Side-chain swaps in an antibody Fv against an HTH LytTR-type domain-containing protein

Our target was an HTH LytTR-type domain-containing protein: MLSLTVTEDENGAGIQPVSVDDILFLQTNMKALVEVHTREGKYYTVGPLRFWESAFAQGGFQFVRLDRGVLANLEQIKCINTTLKFAYFDYPVTNRTKYCMMSDGRYKAIMEELPADIPRIETILD

The starting Fv, numbered sequentially along its heavy chain (HC) and light chain (LC), was: VH: QVQLVQSGAEVKKPGASVKVSCKGSGYNFAQSYIHWVRQAPGQRLEWIGEISPKQGETKYNQKFKGRVTLTVDISASTAYMELSSLRSEDTAVYYCARVNRWRYWSLRNAIWGQGTLVTVSS VL: DVVMTQSPLSLPVTPGEPASISCRSSQSVVTSFGFTRLNWYLQKPGQSPQLLIYGFRRLASGVPDRFSGSGSGTDFTLKISRVEAEDVGVYYCMQRLKSQFTFGQGTKVEIK

Every structure and binding outcome here was predicted by computation rather than measured.

1. We begin with LC R57Q, whose predicted interaction lost strength against the baseline, at this point the starting design. In CDR-L2, the arginine had hydrogen-bonded to the backbone of target Q58 and rested against G59. The candidate gave no reliable pose, so we can only infer that the shorter, neutral glutamine served this spot less well.

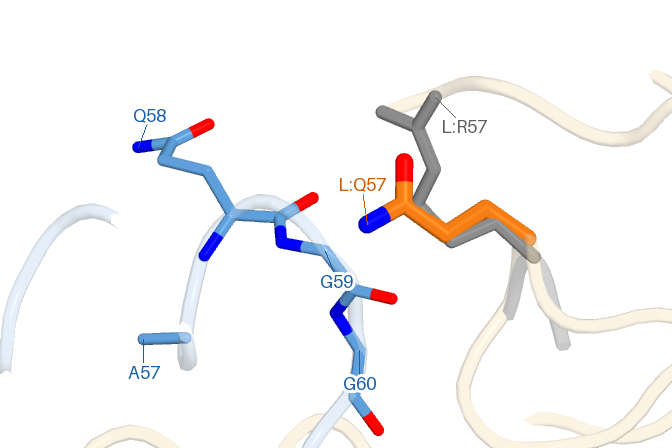
LC R57Q is overlaid on the earlier pose near target Q58 and G59, with the old side chain gray, the new one orange and the target's residues blue. Dashes in these pictures mark polar contacts in a single prediction; the text counts only contacts that most of the models share.

2. HC Y33F was expected to come out behind the baseline if tested. This CDR-H1 tyrosine had lain against target P115 and D117, hydrogen-bonding to D117 and the backbone of A116. Phenylalanine's placement was uncertain, but since it lacks only the hydroxyl, those bonds probably mattered.

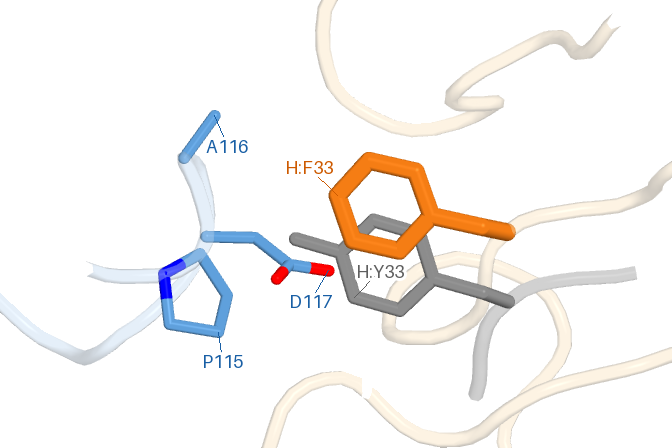
HC Y33F is shown with target P115, A116 and D117.

3. The HC W102R candidate was modelled as a weaker binder than the baseline. The CDR-H3 tryptophan had leaned on target K78 and P119. No dependable pose emerged for arginine, though trading a broad aromatic face for a positive charge beside a lysine was a plausible cost.

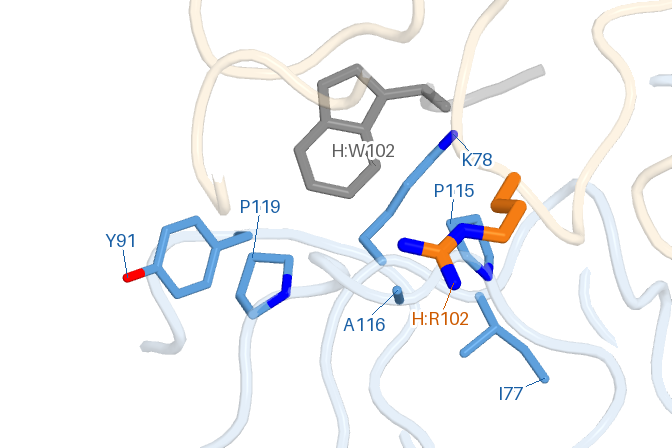
HC W102R is overlaid on the earlier pose near target K78 and P119.

4. For HC Y33R/LC F56S, affinity was estimated to be lower than the baseline's. The pair removed both the tyrosine that bonded to target D117 and a CDR-L2 ring that covered target G60. Either loss could have hurt, and with the new geometry unresolved, we could not divide the blame.

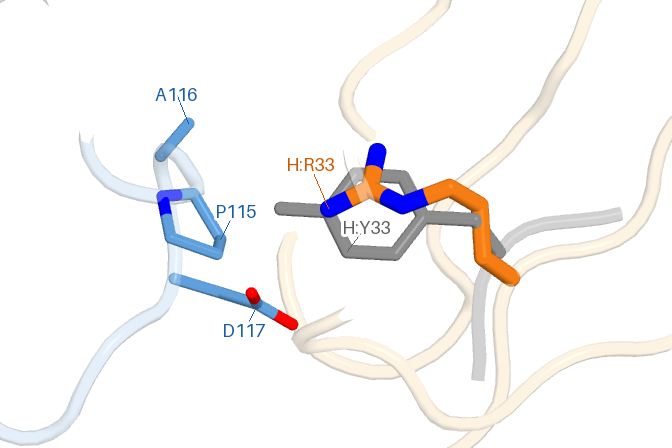
HC Y33R is overlaid on the earlier pose beside target P115, A116 and D117.

5. With HC W105R/LC F56H, the modelled complex seemed far more loosely bound. The CDR-H3 tryptophan had pressed against target E113 and P115 and hydrogen-bonded to the E113 backbone, while LC F56 had covered target G60. Neither replacement could be placed with confidence. Both were more polar, so lost hydrophobic packing was one possible cause.

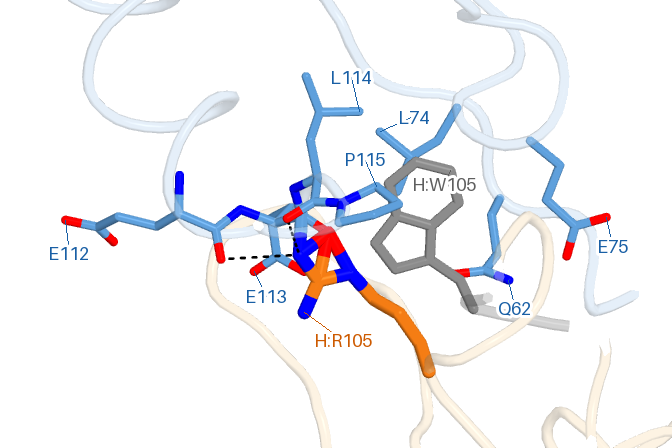
HC W105R appears among target Q62, E75, E113 and P115.

6. The computed interaction of the HC E57F candidate lost strength against the baseline. This CDR-H2 glutamate had only grazed target A116, and the candidate had no trustworthy pose. So faint a contact did not explain the result.

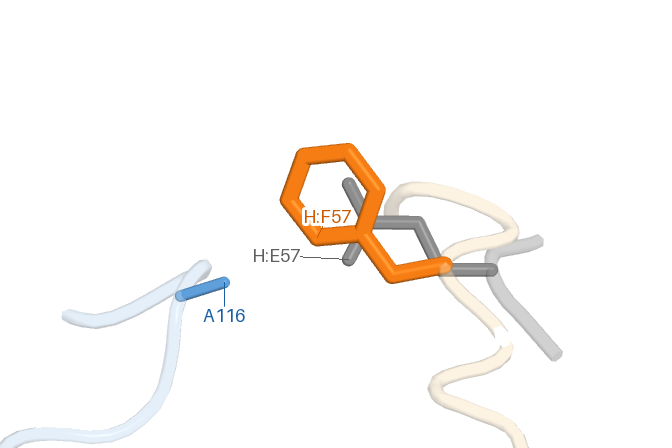
HC E57F is shown next to target A116.

7. HC A30H/LC F33Y was predicted to finish behind the baseline in a test. HC A30 had made no lasting target contact, but LC F33, in CDR-L1, had nestled among target V64, R106, A109, I110 and E113. An added hydroxyl may have suited that partly hydrophobic patch poorly, although the pose was uncertain and neither swap was tried alone.

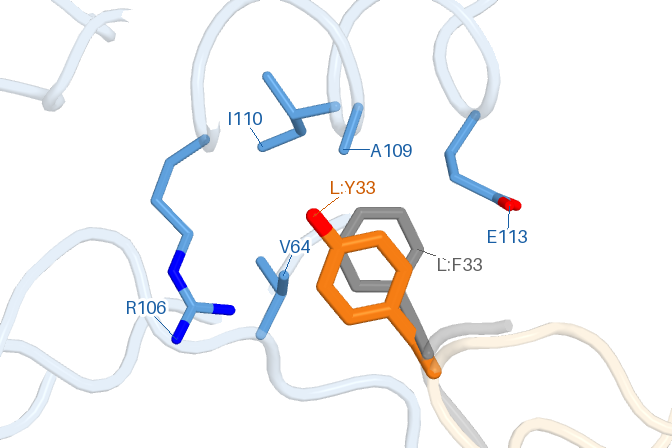
LC F33Y is shown among target V64, R106, A109, I110 and E113.

8. The HC L107P/LC F33L candidate was predicted to be a stronger binder than the baseline. LC L33 kept the ring's contacts with target V64, A109, I110 and E113, though not R106. Elsewhere, LC T31 now met target E113, and LC R57 met target G60. HC position 107 had no steady target contact before or after. Leucine may have fitted better, or proline may have stiffened CDR-H3. Both swaps went forward in the new baseline.

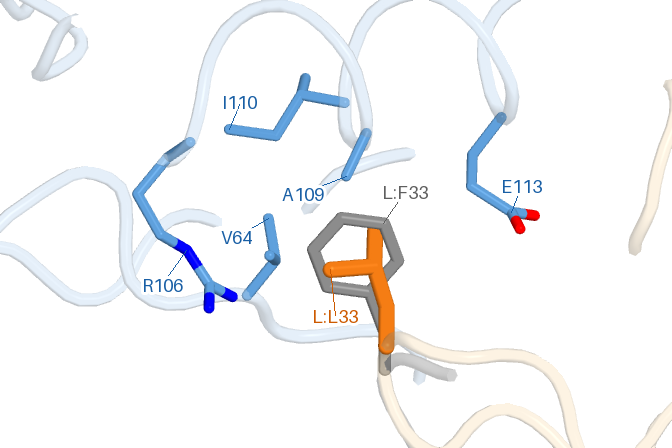
LC F33L appears with target V64, R106, A109, I110 and E113.

9. The affinity of the LC T31R candidate was estimated to be lower than that of this baseline. Arginine kept threonine's packing against target E113 and added a salt bridge, while LC R58 gained one to target E75. But look across the interface: HC Y33 and HC R101 lost hydrogen bonds to target D117. The gains apparently did not repay that disturbance.

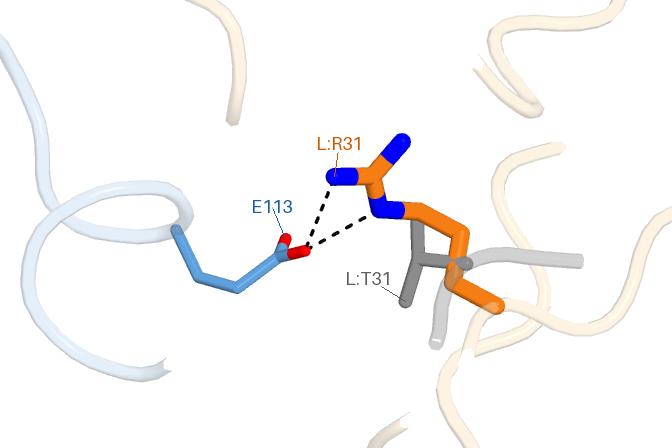
LC T31R is shown beside target E113.

10. With HC S106N/LC T31R, the predicted complex seemed more loosely bound. The arginine again bridged to target E113, and hydrogen bonds to target D117 again disappeared. In CDR-H3, asparagine also gave up serine's hydrogen bond to target E75. Seeing the same D117 losses in both candidates suggested that the shared arginine shifted how the Fv sat.

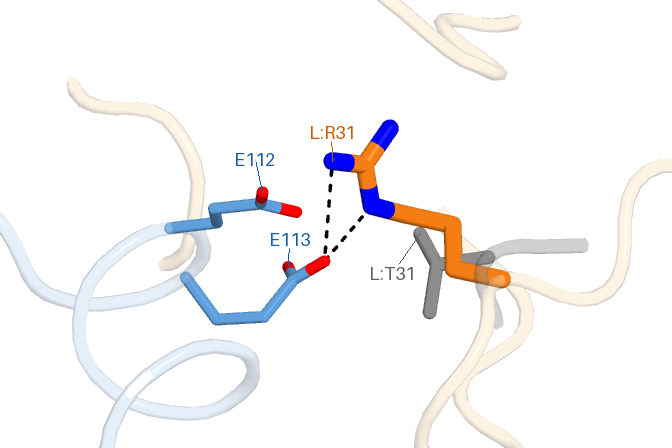
LC T31R is shown with target E112 and E113.

11. The modelled interaction of HC S52K lost strength against the baseline. This small CDR-H2 serine had hydrogen-bonded to target D117, and you might expect a lysine to pair with that acid. Instead it merely brushed target A116, while HC Y33 and HC R101 lost contacts with D117. Lysine was probably too long for the space.

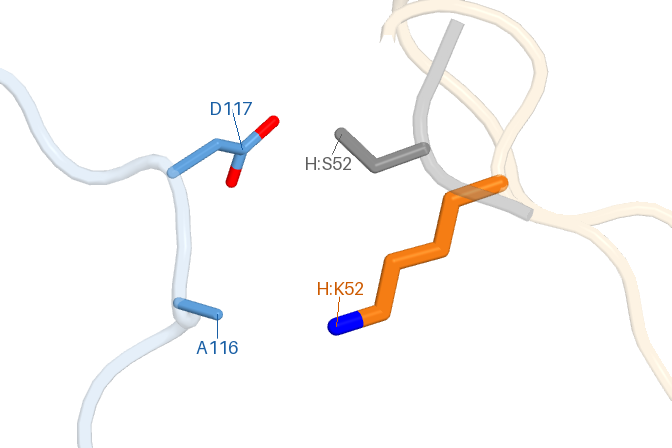
HC S52K appears near target A116 and D117.

12. LC F35N was expected to come out ahead of the baseline if tested. The CDR-L1 phenylalanine had rested on target Q62, F63 and L74. Asparagine stayed against Q62 and hydrogen-bonded to the F63 backbone. Meanwhile, the backbones of HC W105 and HC S106 gained hydrogen bonds to target E75, and LC F56 reached target Q58. The smaller, polar residue may have let the loops settle closer, and it joined the baseline.

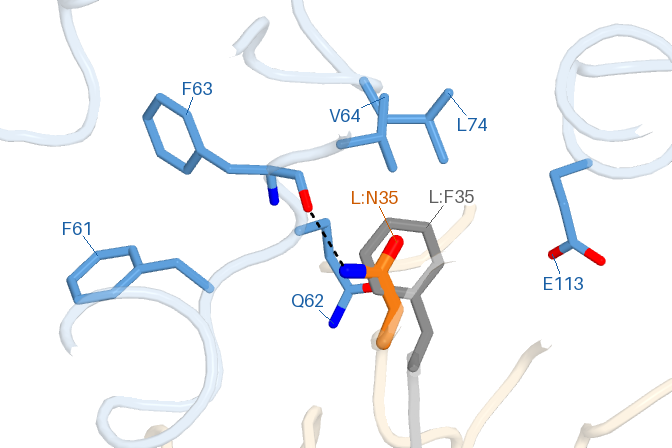
LC F35N is shown with target Q62, F63, V64 and L74.

13. The HC W102Y/HC Y104M candidate was computed to be a much weaker binder than the baseline. HC Y102 still touched target K78 but exchanged P119 for I118. HC M104 lay against target P115, without its predecessor's backbone hydrogen bond to target E75. HC W105 and HC S106 lost their backbone bonds to E75 too. The loop seemed to have shifted, and a new salt bridge from HC R103 to that glutamate apparently could not compensate.

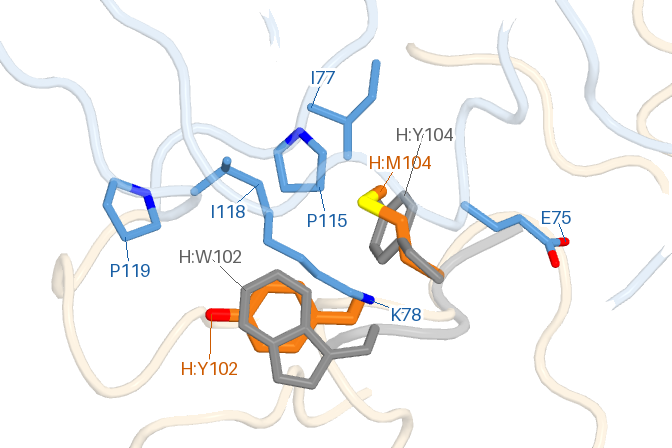
HC W102Y/HC Y104M is shown with target E75, K78, P115, I118 and P119.

14. For LC L33D, affinity was estimated to be far below the baseline's. Leucine had sat against target V64, A109, I110 and E113. The candidate yielded no convincing pose, but aspartate would presumably have been costly to bury among hydrophobic side chains and next to another acid.

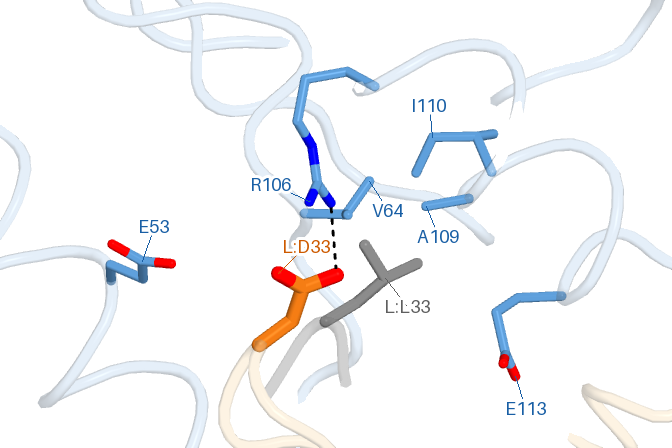
LC L33D appears among target V64, A109, I110 and E113.

15. With HC Q31D, the modelled complex seemed far more tightly bound. Neither residue at this CDR-H1 position held a steady target contact, and the only change elsewhere was a lost salt bridge between LC R58 and target D21. The contacts therefore left the gain unexplained, with longer-range electrostatics or loop shape as guesses. The swap was kept.

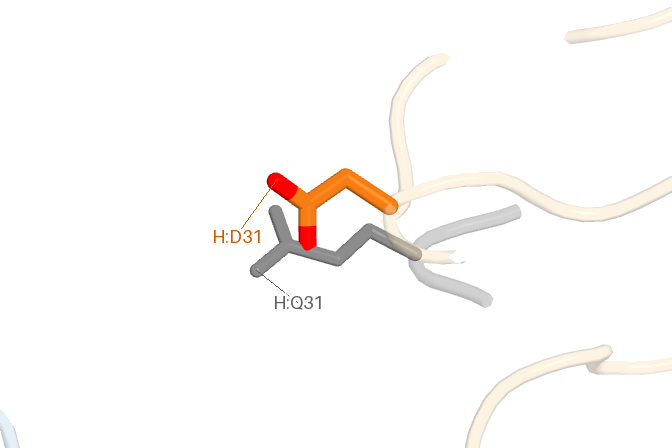
HC Q31D is shown with no target residue near enough to draw.

The best design carried HC Q31D/HC L107P/LC F33L/LC F35N and was predicted to bind far better than the start, with a confidently modelled interface. Its sequence was: VH: QVQLVQSGAEVKKPGASVKVSCKGSGYNFADSYIHWVRQAPGQRLEWIGEISPKQGETKYNQKFKGRVTLTVDISASTAYMELSSLRSEDTAVYYCARVNRWRYWSPRNAIWGQGTLVTVSS VL: DVVMTQSPLSLPVTPGEPASISCRSSQSVVTSLGNTRLNWYLQKPGQSPQLLIYGFRRLASGVPDRFSGSGSGTDFTLKISRVEAEDVGVYYCMQRLKSQFTFGQGTKVEIK

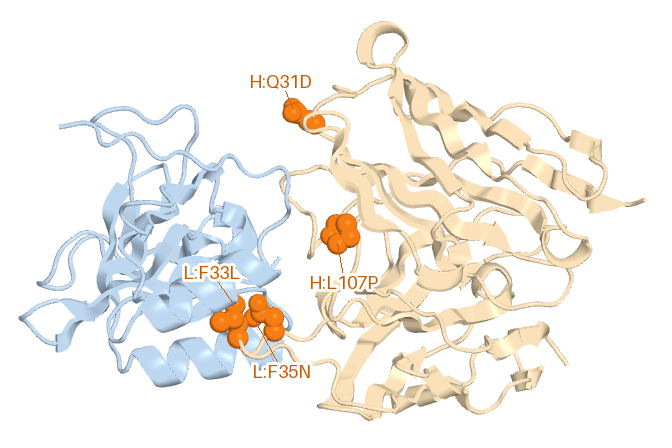
The whole final complex is shown with the target pale blue, the binder pale orange and the side chains that differ from the start as orange spheres.

So what did this target want? Around target D117, the predictions favored a close polar network: a hydroxyl-bearing ring at HC 33, a small serine at HC 52 and an arginine at HC 101. In CDR-H3, they favored keeping aromatic HC W102, Y104 and W105, with the loop backbone and HC S106 bonded to target E75.

On the light chain, they favored a hydrophobic side chain at LC 33 against target V64, A109 and I110, and a compact amide at LC 35 for the target F63 backbone. Arginine was preferred at LC 57, while LC R37, never varied, bridged to target E113. They also favored acids at HC 31 and HC 57, for unclear reasons, and supported HC P107 only in company with LC L33.

What they advised against was charge at LC 33, long basic residues at LC 31 or HC 52, and new salt bridges that came at the expense of the hydrogen bonds to target D117 and E75.